Side-chain choices in a minibinder for a bacterial hydrogenase expression/formation protein

How can a small protein cover aromatic and aliphatic side chains while also satisfying the amides and carboxylates among them? This mostly helical site on a bacterial hydrogenase expression/formation protein poses that problem: burying nonpolar surface is generally favorable, but polar groups taken out of water need new partners.

Target sequence: MRYLVLGIGNIMFADEGVGVHFAKLMQKNYAFHHPNASLEFMDGGTLAFQLSYILASYDRLIIIDCLEADDANIGDVFFFPYSAMPKKISWSGSAHEIEMLQTLQFMELNGDLPQTQILAVIPKRIEPMSFELSSELLKAIPLMQKTLLEYLSKEGFSYEKINDFSIQELAEISYKNP

Starting binder, 66 residues: GLPEEERLKVALYRDPADGHLKFGVFREKDRDNPENWIVFNLSIMSPDSVAALFDWSRKAVERSAQ

Here is the predicted structure of the unmutated complex.
């Protein structure tokens, strides 16, 4: 059983990069173990349909991104299966995020979409040429971590913390070394 | 292969609403129901994404007809 944690977003646009930065955070800070499964982390960046063949090769996807939602507050965290996306959630931020949704839709239509969970956070700041995450998103990181760790534990993974990087320092490193 | 009504089809067209080049993916039964199509806006996609979409679509259409 092959699991993929896919970070989506543009690291050059402040909060829009949070999915990529969070996937890197979990990859750097934790070691995961499962007797019968593997876990991989990927920076999907702003790629969408180019990823389709790679995504179809996994058994489980966890996609991490920033999304919009009706009546939600900045920094709110959502975790749901793609197949049961809440009506108040909109994956309609940038052109590449729209294309990613369409990629998943086409894969589902063709019967090639793995079981997919969405871990989403509501952004405050989408501004160009910045790696700074909003204070609201920084406050959301612990809940995002707990949510992902709880899901992976239910899937049979054990984990241990092996480093203590902050998401902001990883965001700076990624921004300056793309 | 799938029954004829469930086979995947594609359409390439210029959308009069915005002048953009569109690529629609649908099942034959939805040919006359464009609101049920998955519609890609080729005019705003990267060239590499367009190439991947065409390659994926060709294989998907072929597989649905086998």

All structures and binding effects described here are computed predictions, and none has been measured. The binder faces the site with three strands, a loop and a helix. Each step makes one replacement in the template, meaning the best design so far, and is compared with it.

Step 1. What does R63H do in the binder's helix?

Prediction: It comes out behind, and the starting design remains the template. Arginine forms a salt bridge with target D112 and a hydrogen bond to the backbone of target N110. Histidine, shorter and mostly uncharged, holds no lasting contact, probably because it cannot reach them.

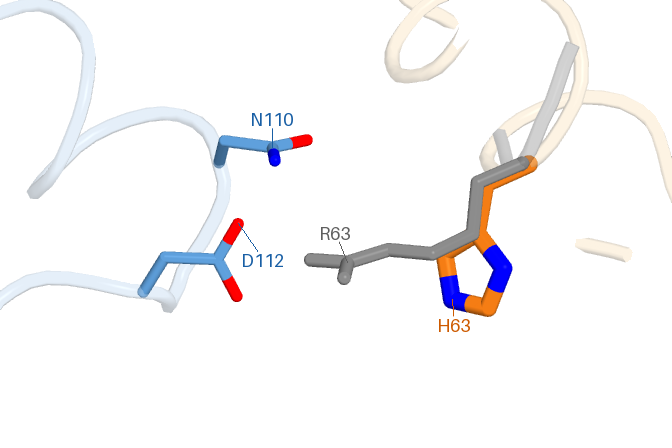
R63H, with the old side chain in gray, the new one in orange, and target N110 and D112 in blue. Only one of the repeated predictions is pictured each time, with dashes for its possible hydrogen bonds; the text follows the consensus of the predictions, so the two can differ.

Step 2. How does D55M, in the same helix, fare?

Prediction: This replacement falls behind. Aspartate hydrogen-bonds to target Y53, whereas methionine finds no steady partner. Binder F40 and L53 also lose contact with target F106, and binder M45 with target E99, so the cost may extend beyond the missing bond.

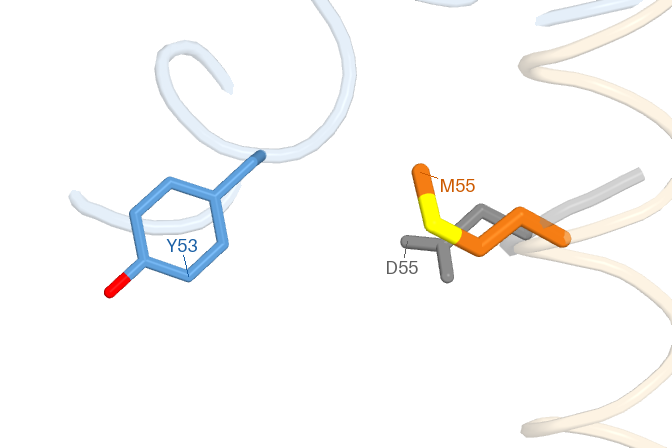
D55M beside target Y53.

Step 3. What follows from S57F in the helix?

Prediction: The variant lands far behind. Serine lies against target F106, and with phenylalanine the binder cannot be placed reliably on the target. A ring probably needs more room than this position offers.

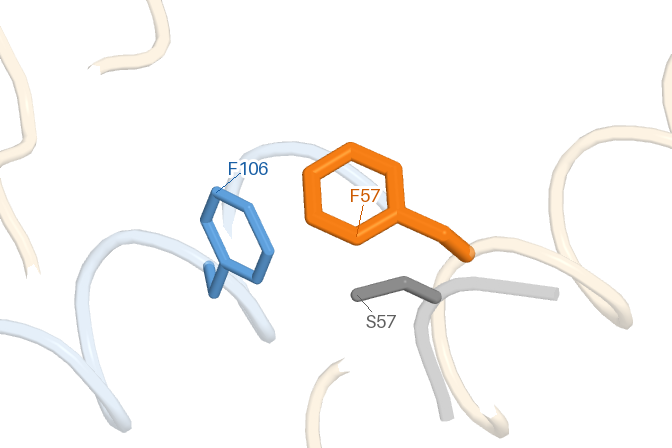
S57F with target F106.

Step 4. What is the effect of I38V on the third strand?

Prediction: Valine comes out behind. Isoleucine touches target Q102, Q105, F106 and L109, but valine, one carbon smaller, retains only Q105 and F106. Binder L8 gains contact with target N110 and binder V25 with target L109, while binder A52 loses target F49. The extra carbon seems to help cover the target helix.

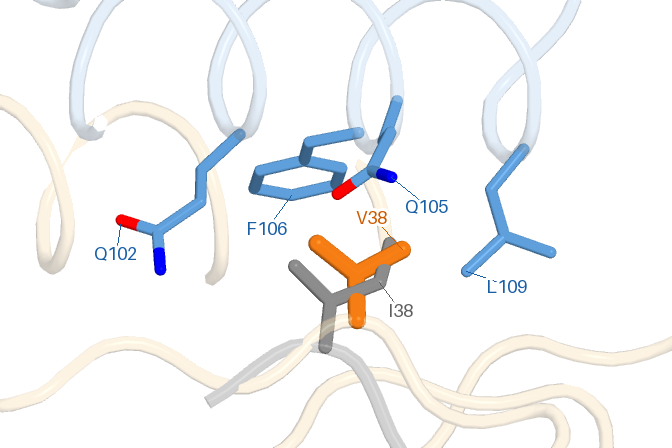
I38V facing target Q102, Q105, F106 and L109.

Step 5. How does F40S, on that same strand, compare?

Prediction: It trails the template by a wide margin. Phenylalanine rests against target F49, Q102 and F106, and serine yields no trustworthy model of the complex. A small hydroxyl side chain presumably cannot stand in for a ring among these aromatics.

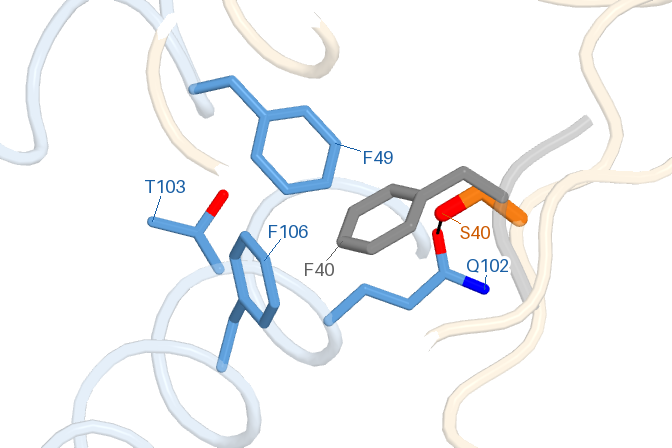
F40S among target F49, Q102, T103 and F106.

Step 6. What happens with D48G, early in the helix?

Prediction: Glycine comes out ahead, and D48G joins the template. Aspartate leans on target Q50, which glycine only grazes, and neighboring binder S49 gains a hydrogen bond to the backbone of target L47. Removing the side chain may let this end of the helix settle more closely.

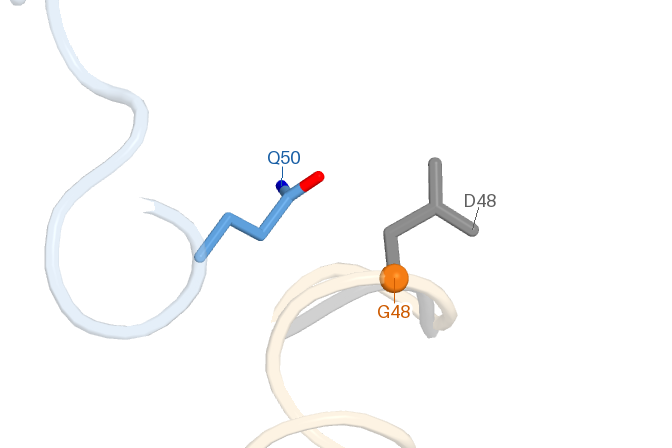
D48G next to target Q50.

Step 7. What does L8I do on the first strand?

Prediction: It moves ahead and is carried forward. Leucine contacts target L109, while isoleucine contacts target N110 instead. The two are equal in size, so branching nearer the backbone may fit better, although the exchange of contacts does not itself explain the gain.

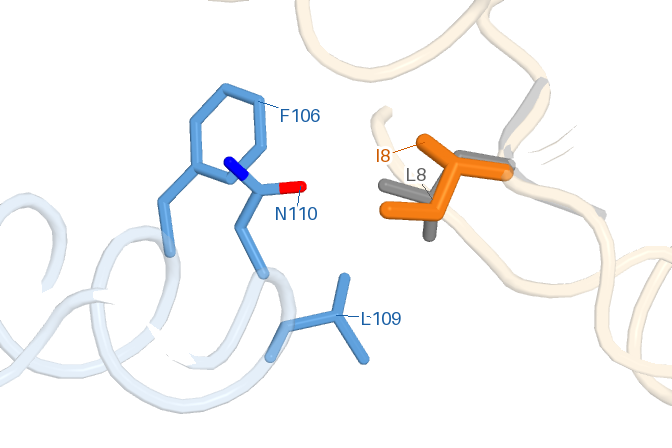
L8I near target F106, L109 and N110.

Step 8. Where does D55K, in the helix, leave the design?

Prediction: The design ends up far behind. Lysine lies along target Y53 without aspartate's hydrogen bond, and a new contact between binder A60 and target N110 does not compensate. Methionine also loses that bond, suggesting that a short acceptor suits the tyrosine. Reversing the charge may add to the cost.

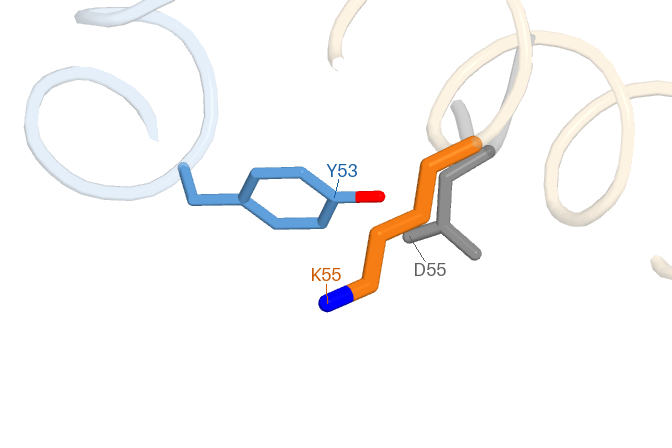
D55K alongside target Y53.

Step 9. How does the helix replacement S49E fare?

Prediction: It comes out far behind. Serine hydrogen-bonds to target E99 and the backbone of target L47, while glutamate leaves the binder without a dependable placement. Its greater length may crowd the site, and its charge may repel target E99.

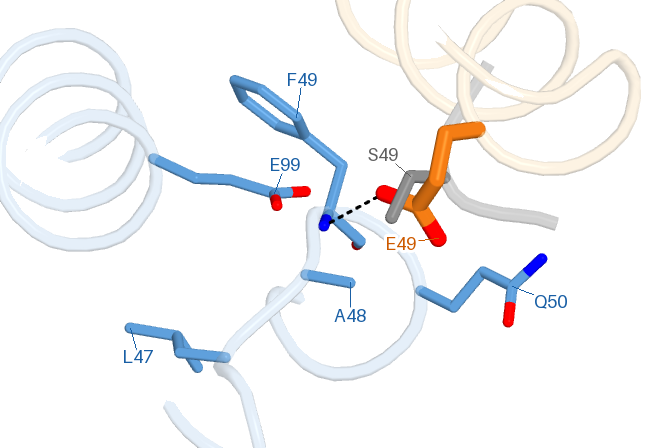
S49E with target L47, A48, F49, Q50 and E99.

Step 10. What comes of R63K, late in the helix?

Prediction: Lysine pulls ahead, so R63K enters the template. It keeps the salt bridge to target D112 and the hydrogen bond to the backbone of target N110, giving up the bond that arginine by now makes to the N110 side chain. Binder I8 gains contact with target L109, and binder W56 with target M107. Unlike histidine, lysine preserves reach and charge, and its slimmer tip may ease nearby packing.

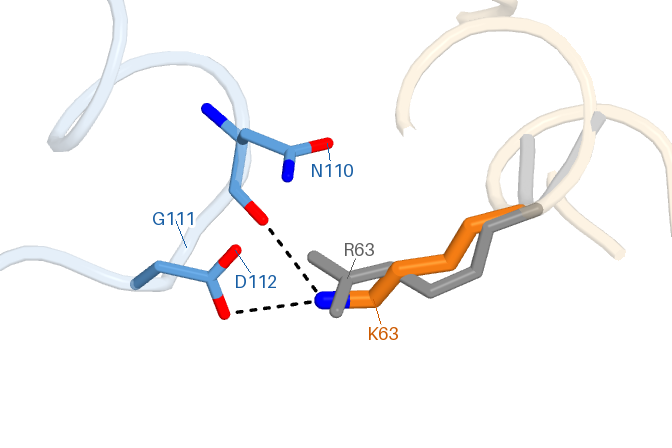
R63K beside target N110, G111 and D112.

Step 11. What does W56N do in the middle of the helix?

Prediction: It comes out about level, and the template keeps tryptophan. The large ring touches target F49, S52, Y53, A56, F106, M107 and D112, with a backbone hydrogen bond linking the residue to target Y53. Asparagine touches only target F49, Y53 and F106 and hydrogen-bonds to Y53. Elsewhere, binder I8 loses target N110, binder A60 loses target F106, and binder K63 loses its salt bridge. The contacts do not explain why these losses leave the outcome unchanged.

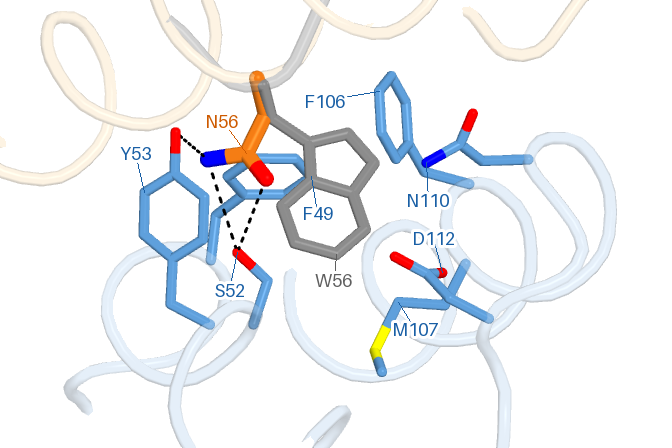
W56N amid target F49, S52, Y53, F106, M107, N110 and D112.

Step 12. How does W56Y compare at that position?

Prediction: Tyrosine comes out ahead and is kept. It preserves tryptophan's contacts except that with target A56, adds contact with target N110, and hydrogen-bonds to target N110 and D112. Binder K63 loses its salt bridge to D112. Since asparagine roughly matches tryptophan, bulk alone is unlikely to decide this position. The gain plausibly comes from a ring that carries a hydroxyl out to the site's polar edge.

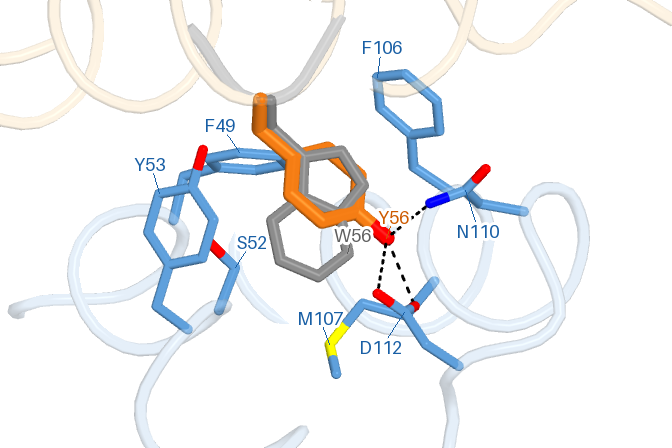
W56Y surrounded by target F49, S52, Y53, F106, M107, N110 and D112.

Step 13. What is the effect of V25W on the second strand?

Prediction: The replacement falls far behind. Valine sits against target F106, and with tryptophan no convincing arrangement of the complex emerges. As with S57F, a large ring may overfill the space around that target residue.

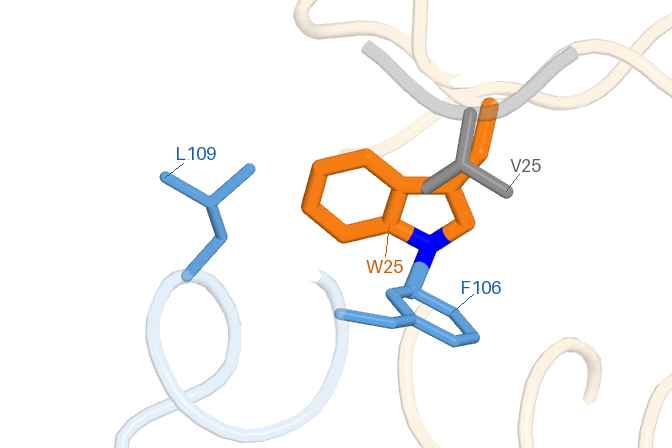
V25W near target F106 and L109.

Step 14. What happens with S49H in the helix?

Prediction: Histidine comes out far behind. It keeps serine's hydrogen bonds to target E99 and the L47 backbone, bonds to the backbone of target T46 as well, and touches target L47 and Q50. Binder A52 gains target Q50, while binder M45 loses target E99. The added contacts do not account for the result, but fitting in a ring may strain the surroundings.

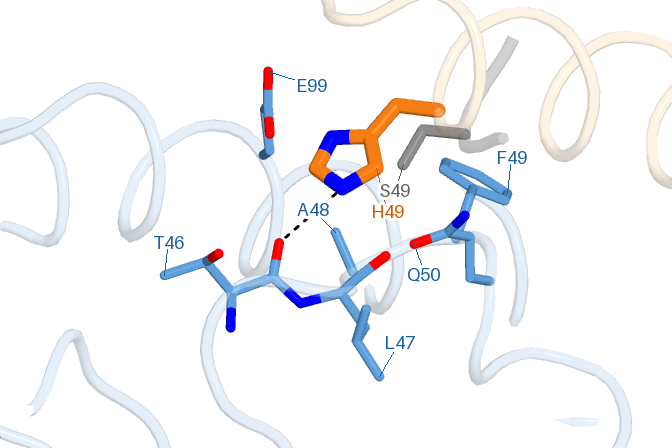
S49H with target T46, L47, A48, F49, Q50 and E99.

Step 15. How does S49P fare there?

Prediction: Proline finishes behind, so serine stays. Proline touches target Q50, as binder A52 now does, but cannot donate serine's hydrogen bonds. The backbone hydrogen bond between binder Y56 and target Y53 also disappears. The setback is smaller than with glutamate or histidine, suggesting that compactness matters here as well as hydrogen bonding.

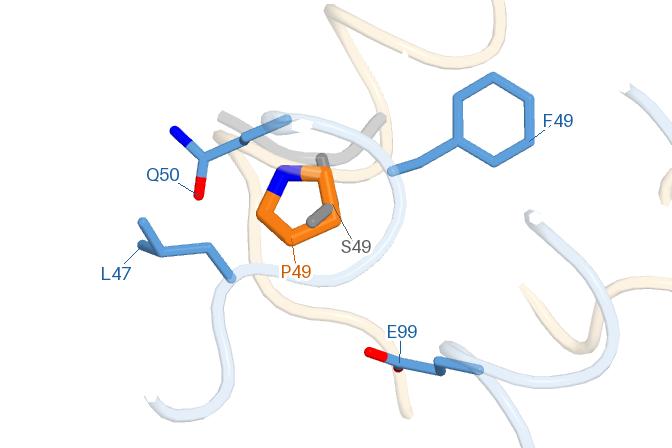
S49P beside target L47, F49, Q50 and E99.

Step 16. What does A17K do in a binder loop?

Prediction: The variant runs about even with the template and is not carried forward. Neither alanine nor lysine makes a persistent contact with the target, which probably explains the indifference to size and charge.

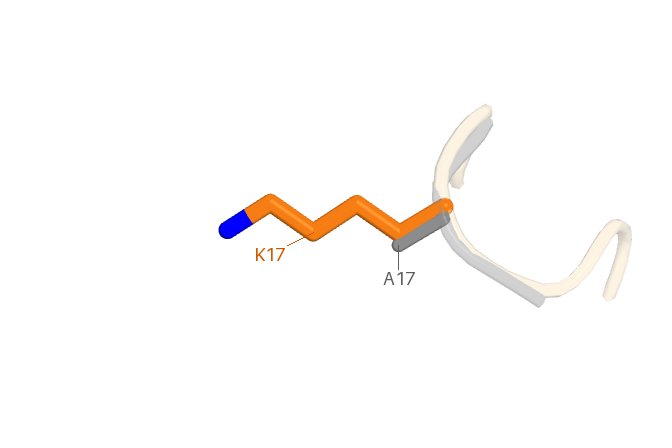
A17K, with no target residue close enough to be drawn.

The best design overall is the template from step 12, carrying L8I, D48G, W56Y and R63K. It comes out far ahead of the start in the prediction, and its interface is modelled with confidence.

Final binder: GLPEEERIKVALYRDPADGHLKFGVFREKDRDNPENWIVFNLSIMSPGSVAALFDYSRKAVEKSAQ

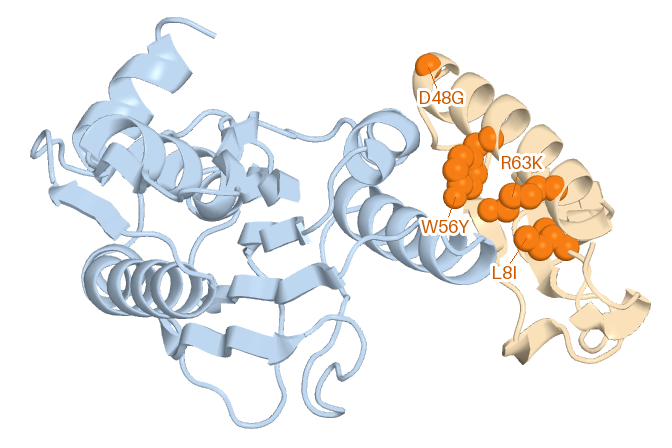
The whole final complex, with the target in pale blue, the binder in pale orange, and side chains that differ from the start as orange spheres.

For this target, the predictions favor a closely fitted nonpolar center. Binder F40 supplies a ring against target F49 and F106, binder I38 spans the target helix from Q102 to L109, and binder I8 meets target L109 and N110. Small residues at binder positions 25 and 57 appear to leave target F106 the room it needs.

Around that center, they favor polar groups of suitable reach: binder S49 for target E99 and the L47 backbone, binder D55 for target Y53, binder Y56 for target N110 and D112, and binder K63 for the N110 backbone. Glycine is preferred to aspartate at binder position 48. On the binder, the predictions argue against large rings at 25 or 57, trimming the side chain at 38 or 40, replacing the serine at 49, giving up the hydrogen bond at 55, and a residue as short as histidine at 63.